# Single replacements in a nanobody against a RelE/ParE family toxin

The target was a type II toxin-antitoxin system RelE/ParE family toxin from Actinomycetes.

Target sequence: MAEKLGRGDEVRRPTGWVVRLIDRQAAKGWETLLTHAPGNLDRAWVAITADPRCRDSLARQHPLRLDLGHVDIDGVAMEQWQYEVTGGGRIWYAIDDARRTVWITQAGTAHPRQTDKRRR

Starting nanobody (VHH), numbered sequentially along the chain: QWQLVESGGGLVQAGGSLRLSCTASGFTLSDYIVGWYRQTAGNEREWVAFIMVGGNTGYADSVKGRFTISRDNAKNTVYLQMNSLKPEDTAVYYCATYDPFSTEISSWGQGTPVTVSS

Backbone model:
């Protein structure tokens, strides 16, 4: 049974997916994207919460390849996908069907240049 | 010089255990997704397990429940604990790093051989 709502409670999207951060590393990456590209991040949030398995734009939103395509969260192997927020910013997320939740597992822009690659 | 070095391989009886180590030098391993792979003669490398930067893991079906990947960031090392070993686990085991944004393998170790006798 759903808990009663009271003063100060968040009202969530009634029919969409909930977005949660898996840990502090994912949270730091999310904050970086929020600082650099808030409009693009909003579009990513809307798209992912509307349909985390949307295949309409595979360049932007797609499953990760087989060896990264599933991640264990709370003992459950979940599908892992990528959303391209900007040309250099990406989100990885795991799809938790049981909780109707998208877990952000990785987020961010270009990471520290330990192996500098000059690519477009 | 950036290197990954695997260790801990050897000869073990079926049903036994080994712990493999993958230690990085010249870079910070905790910035990377780390995977273990294995290869038998004449075959392609087979993915075994990975650990995300944040510590979440994934396993191939053939090892699930028997192998555990973990990391110790203070030692710049990732481990593969292999329990209930079977002869079909005989292979050279490699660790590799992934760039978290490209899913491309950034670096490979040189491998550590594991032989499981029946």
């Amino acid at each position: 049974m759903a808990e009663k709502l009271g003063r100060g409670d968040e009202v969530r999207r009634p029919t969409g997916w909930v977005v949660r951060l898996i840990d502090r590393q994912a949270a730091k990456g999310w904050e970086t994207l929020l600082t650099h590209a808030p409009g693009n991040l909003d579009r990513a949030w809307v798209a992912i919460t509307a349909d985390p398995r949307c295949r309409d734009s595979l360049a932007r939103q797609h499953p990760l390849r087989l060896d990264l395509g599933h991640v264990d969260i709370d003992g459950v192997a979940m599908e892992q996908w990528q959303y391209e927020v900007t040309g250099g910013g990406r989100i990885w997320y795991a799809i938790d069907d049981a909780r109707r939740t998208v877990w952000i597992t990785q987020a961010g822009t270009a990471h520290p240049r330990q192996t500098d690659k000059r690519r477009r | 010089q950036w290197q990954l070095v695997e260790s801990g391989g050897g000869l073990v009886q079926a049903g036994g255990s080994l712990r493999l180590s993958c230690t990085a030098s010249g870079f910070t391993l905790s910035d990377y997704i780390v995977g273990w792979y294995r290869q038998t003669a004449g075959n392609e490398r087979e993915w075994v397990a990975f650990i995300m930067v944040g510590g979440n893991t994934g396993y191939a079906d053939s090892v699930k429940g028997r192998f555990t990947i973990s990391r110790d960031n203070a030692k710049n090392t990732v481990y593969l604990q292999m329990n209930s070993l079977k002869p079909e686990d005989t292979a050279v085991y490699y660790c590799a790093t992934y760039d978290p944004f490209s899913t491309e393998i950034s670096s490979w170790g040189q491998g550590t051989p594991v032989t499981v006798s029946s």

All structures and binding outcomes described here were predicted by computation, and none was measured.

## T103->L

For the T103->L mutant, predicted affinity relative to the starting design stayed level. In the binder's CDR3, T103 lay against target W92 and formed a backbone hydrogen bond to target R65. Leucine preserved both interactions and also reached target L64, without evident benefit. The starting design remained the parent, the best design so far and the basis for the next mutant.

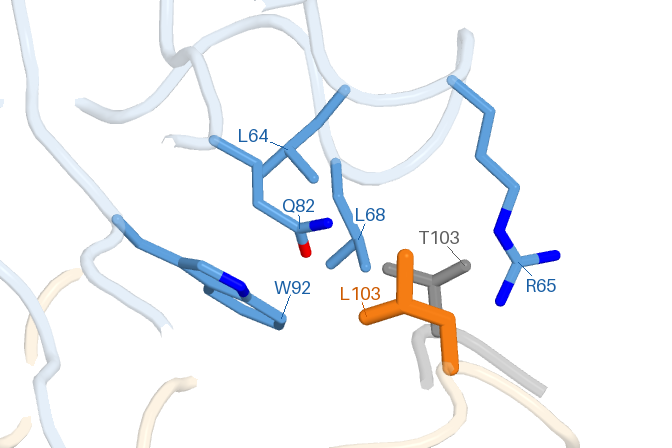
T103->L, with the old side chain in gray, the new one in orange, and target L64, R65 and W92 in blue. In every panel, a dashed line is a polar contact in that particular model; some don't hold up in repeat predictions, and the text doesn't count them.

## G54->R

Under G54->R, the computed affinity of the binder moved sharply downward. G54, in CDR2, only grazed target D23, and the arginine mutant could not be placed reliably on the toxin. The loop may have needed the small size or backbone freedom of glycine, which was retained.

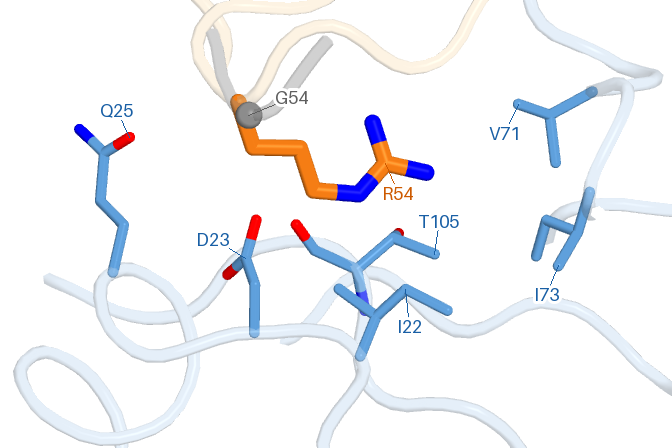
G54->R near target I22, D23 and Q25.

## V53->R

Under V53->R, predicted affinity for the target went up greatly, and the mutant became the parent. V53 in CDR2 had rested against target Q25, whereas arginine only brushed target Q25 and Q106, and binder T103 gained packing against target R65. A larger, polar side chain may have suited the two glutamines, although these light contacts did not explain so large a gain.

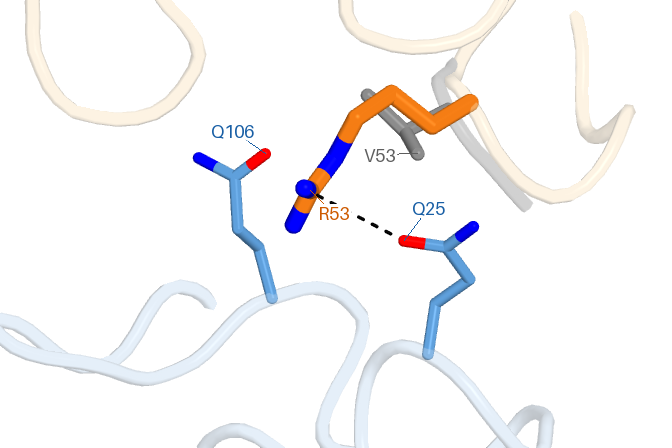
V53->R beside target Q25 and Q106.

## M52->N

After M52->N, the binder was expected to bind far more loosely. In the parent, this CDR2 methionine lay against the target's strand residues W92 and T105; with asparagine, no dependable complex emerged. A short, polar amide probably could not substitute for the flexible, nonpolar chain, and methionine was kept.

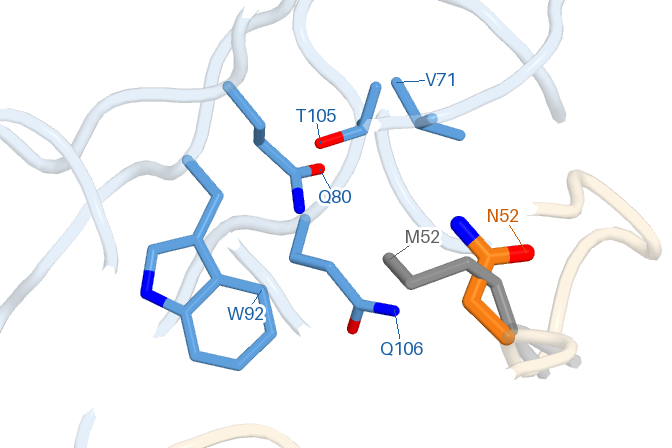
M52->N with target W92, T105 and Q106.

## T103->S

For the T103->S mutant, modelled affinity relative to the parent fell, so threonine stayed. T103 had packed against target R65 and L68, with a backbone hydrogen bond to the former, but serine scarcely reached R65. Binder F101 gained a backbone hydrogen bond to target R90 while losing contact with target Q106. Since leucine had been tolerated, position 103 appeared to need some nonpolar bulk.

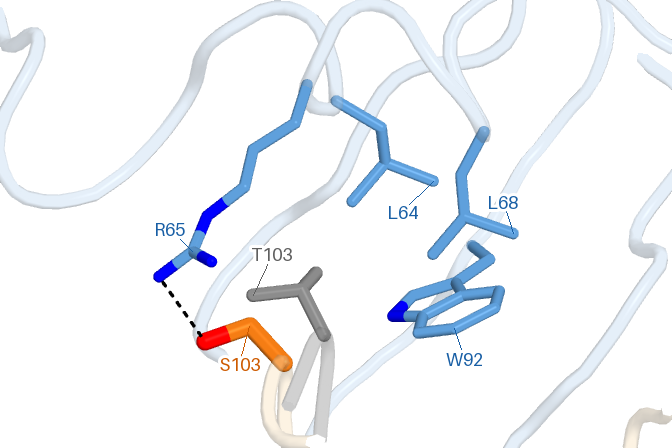
T103->S alongside target L64, R65 and L68.

## N56->Y

Under N56->Y, the binder's predicted affinity moved steeply downward. Tyrosine exchanged the hydrogen bond from this CDR2 asparagine to the backbone of target D72 for packing against target I22 and I73. Binder W2 and R53 also gained contacts, with target R113 and Q25 respectively. The added packing did not help, perhaps because the large ring was poorly accommodated, and the replacement was dropped.

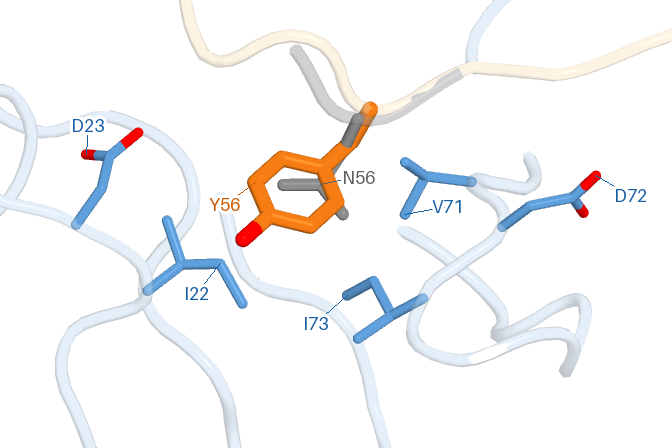
N56->Y near target I22, D72 and I73.

## P100->S

Under P100->S, computed affinity for the target went up, and serine was carried forward alongside R53. The CDR3 proline had made no consistent contact, and serine only skimmed target A110. So faint a contact explained little; removing the proline ring may instead have let the loop settle more favorably.

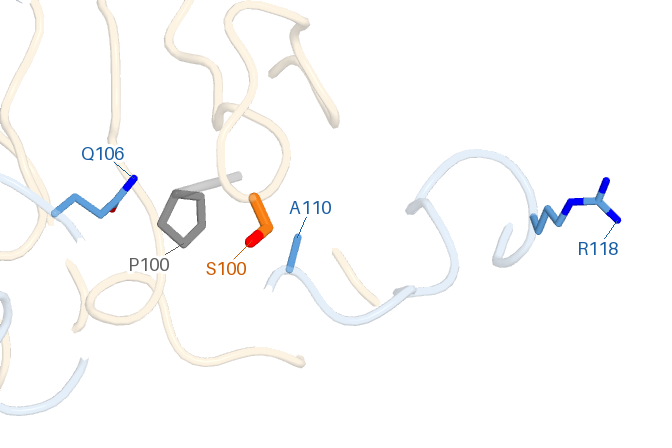
P100->S with target Q106, A110 and R118.

## F50->R

After F50->R, the binder was predicted to bind much more loosely. F50 in CDR2 had covered target D67, L68, H70 and V71. Arginine kept the L68 contact and hydrogen-bonded to the backbone of D67 and H70. Binder I33, R53 and N56 gained packing, while binder M52 lost its contact with target T105. The new polar bonds apparently could not replace a broad aromatic face, and F50 remained.

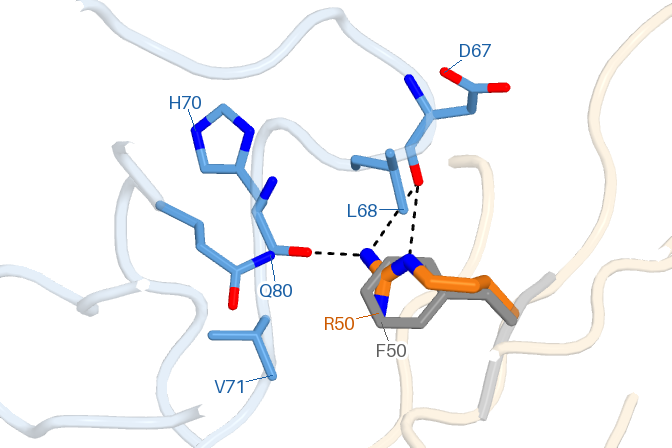
F50->R among target D67, L68, H70 and V71.

## Y98->R

For the Y98->R mutant, predicted affinity fell below that of the parent. Like the CDR3 tyrosine, arginine lay against target L68, and it added a salt bridge to target D67. Binder Y37 gained packing against that aspartate, but binder T103 lost its contact with target L68. The charge pair may not have repaid poorer nonpolar coverage of the leucine, and tyrosine was kept.

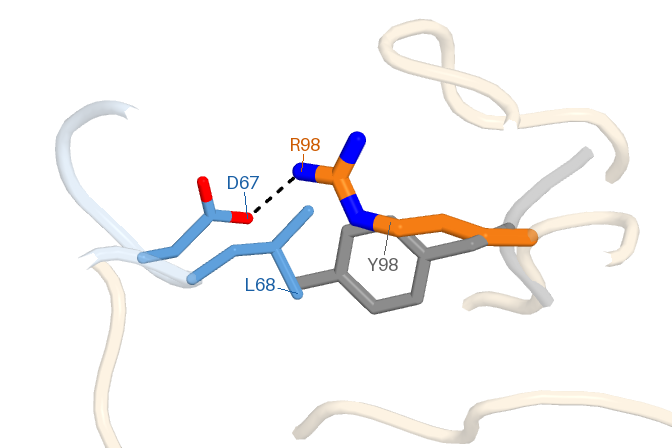
Y98->R beside target D67 and L68.

## R53->H

Under R53->H, the modelled affinity of the binder did not move appreciably. Histidine sat more fully against target Q25 and Q106 than arginine had. The similar result suggested that a sizeable polar side chain sufficed, with no specific need for arginine. The parent retained R53.

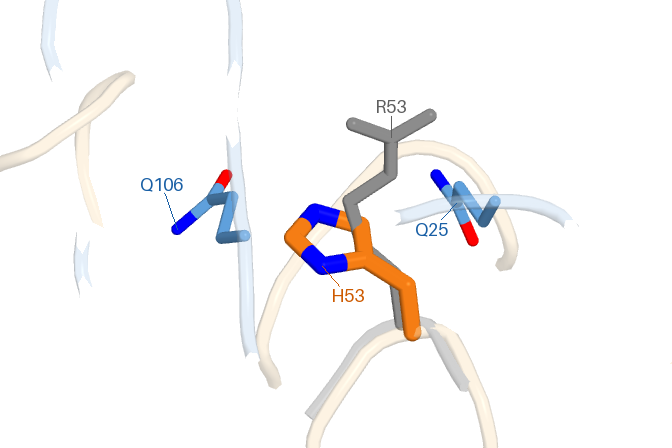
R53->H next to target Q25 and Q106.

## S102->R

Under S102->R, predicted affinity for the target went down markedly. S102 in CDR3 had made only glancing contact with target L68 and W92. Arginine brought a positive charge close to target R113, and binder F101 lost its packing against target W92. Repulsion and crowding were both plausible causes, and serine was retained.

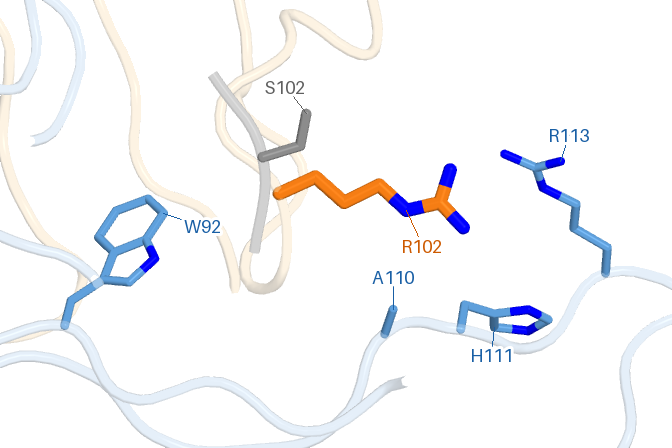
S102->R with target W92, H111 and R113.

## I33->W

After I33->W, the binder was expected to bind far more weakly. I33 in CDR1 had rested on target W92, and the mutant yielded no trustworthy binding arrangement. The indole was probably too large for a space that suited a compact aliphatic residue. The parent was unchanged.

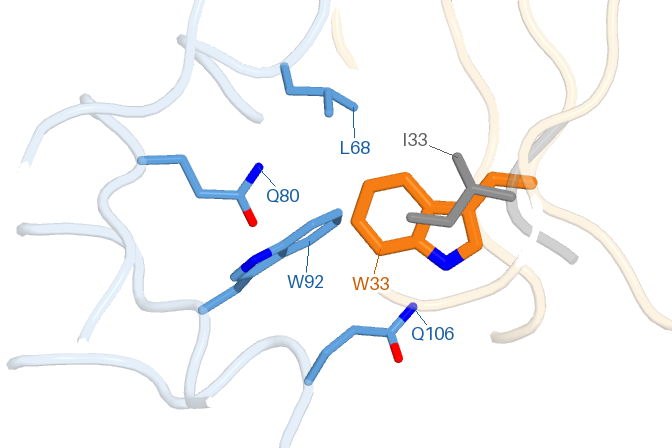
I33->W near target L68, Q80 and W92.

## M52->F

For the M52->F mutant, computed affinity relative to the parent fell sharply. Methionine had fitted against target W92 and T105, whereas the position of the mutant on the toxin was uncertain. Hydrophobicity alone therefore seemed insufficient, perhaps because a rigid ring could not bend into the same space. The replacement was discarded.

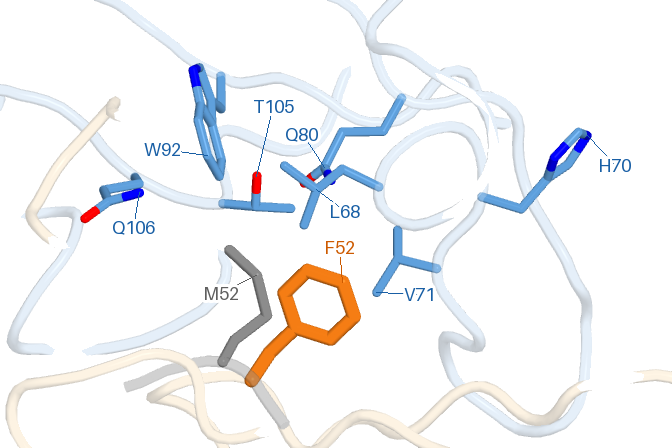
M52->F among target V71, W92 and T105.

## M52->Y

Under M52->Y, the binder's predicted affinity moved far downward. Again, no reliable complex showed what became of the contacts with target W92 and T105. Together, the asparagine, phenylalanine and tyrosine mutants suggested a need for the length, flexibility and nonpolar character of methionine, which stayed in place.

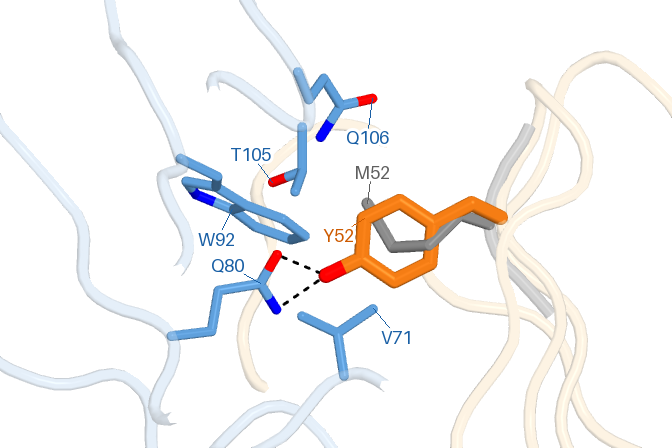
M52->Y with target W92, T105 and Q106.

## S102->W

Under S102->W, modelled affinity for the target went down steeply. In place of serine's light contacts with target L68 and W92, tryptophan lay against target A110 and P112, and binder R53 gained packing against target Q106. Because a neutral and a charged large residue had both fared badly, size was the likelier shared problem. S102 was kept.

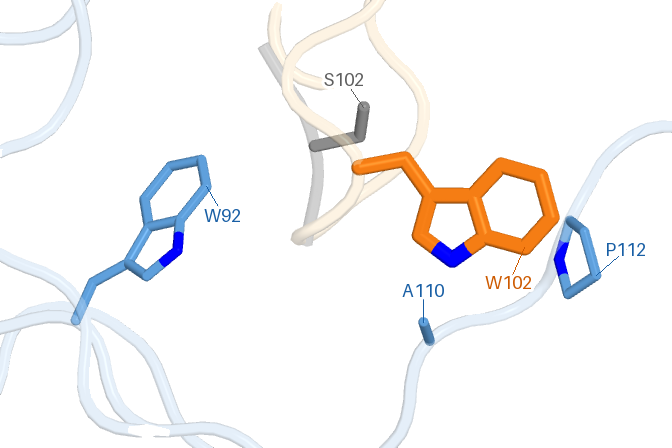
S102->W beside target W92, A110 and P112.

## D99->Y

After D99->Y, the binder was predicted to bind more tightly, and this mutant became the parent. D99 in CDR3 had lacked a stable partner, but tyrosine packed against target R113, as aromatic rings often do with arginine. Binder S100 now rested on target A110 and hydrogen-bonded to the backbone of target H111, while binder R53 settled against target Q25. The gain may have reflected both the ring's own contact and better seating of the loop.

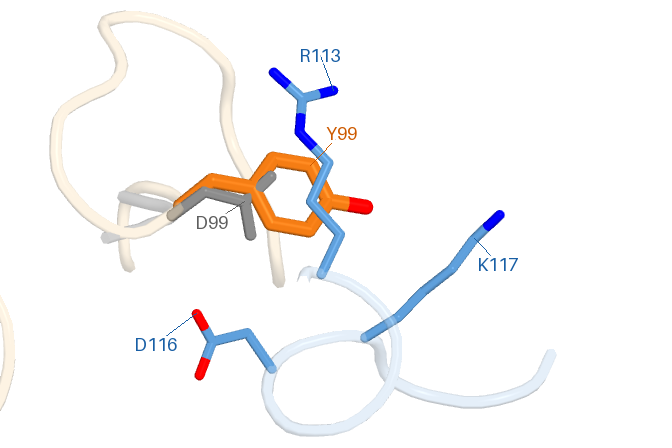
D99->Y near target R113, D116 and K117.

## S107->Y

For the S107->Y mutant, predicted affinity stayed level with that of the parent. S107 in CDR3 had no persistent contact, and tyrosine only just reached target R119, while binder R53 lost its packing against target Q25. The position appeared peripheral, and the replacement was not carried forward.

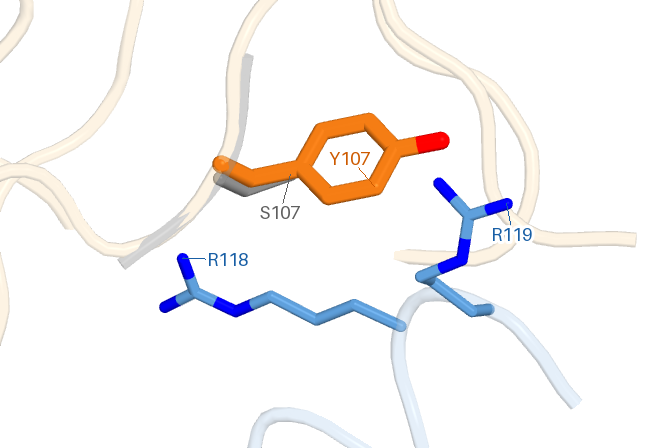
S107->Y with target R118 and R119.

## N56->P

Under N56->P, the computed affinity of the binder was essentially unmoved. Proline gave up the hydrogen bond to the backbone of target D72 and leaned on target I22, and binder R53 lost its packing against target Q25. The hydrogen bond thus seemed replaceable, which supported bulk as the difficulty with tyrosine at this position. The parent kept N56.

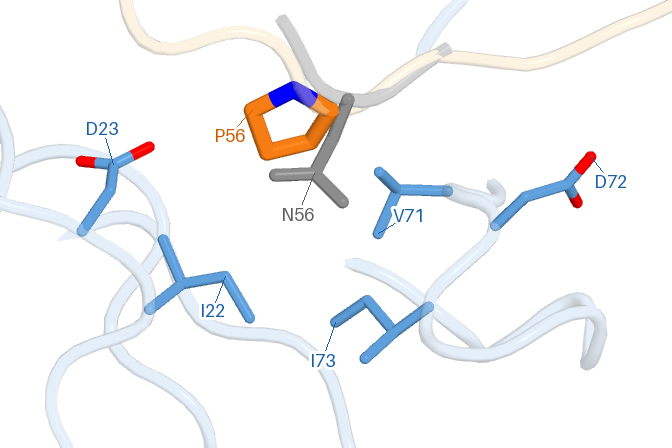
N56->P alongside target I22, D72 and I73.

## F101->Q

Under F101->Q, predicted affinity for the target went down greatly. F101 in CDR3 had nestled against target R90, W92 and the stretch from Q106 to A110, and the mutant could not be positioned with confidence. A flexible, polar amide presumably could not fill the site occupied by the flat, nonpolar ring. Phenylalanine was retained.

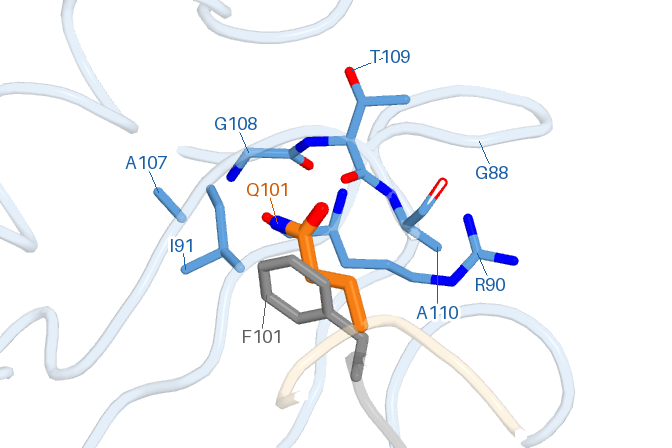
F101->Q, with the mutant overlaid on the parent's pose, among target R90 and A107 to A110.

## The resulting design and its interface

The best design overall combined V53->R, P100->S and D99->Y, and was predicted to bind far better than the starting nanobody, with a confidently modelled interface.

Final sequence: QWQLVESGGGLVQAGGSLRLSCTASGFTLSDYIVGWYRQTAGNEREWVAFIMRGGNTGYADSVKGRFTISRDNAKNTVYLQMNSLKPEDTAVYYCATYYSFSTEISSWGQGTPVTVSS

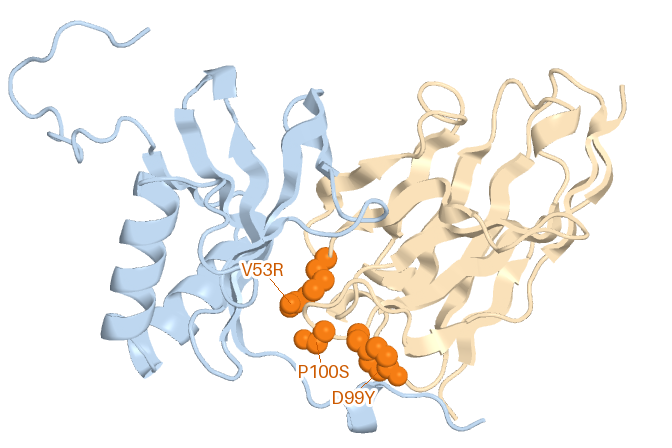
The whole final complex, with the target in pale blue, the binder in pale orange and the side chains that differ from the start as orange spheres.

The predictions favored a binder built around closely fitted nonpolar side chains: aromatic F101 against target R90, W92 and Q106 to A110; aromatic F50 across target D67, L68, H70 and V71; flexible M52 beside target T105 and Q106; and compact I33 on target W92. Along the target loop from L64 to L68, they preferred tyrosine to arginine at binder position 98, and threonine or leucine to serine at 103. Other contacts were modelled but never varied, including those of binder Y37 and W47 with target D67, the backbone pairing of binder T57 with target D72, and a salt bridge from binder E104 to target R113.

Around this core, the predictions favored arginine or histidine at binder position 53 near target Q25, tyrosine at 99 against target R113, and serine over proline at 100 beside target A110 and H111. They disfavored large side chains at binder positions 54, 56 and 102, aromatic rings at 33 and 52, and polar replacements at 50, 52 and 101. New hydrogen bonds or a salt bridge did not raise predicted affinity when they came at the cost of an aromatic ring already lying against the toxin.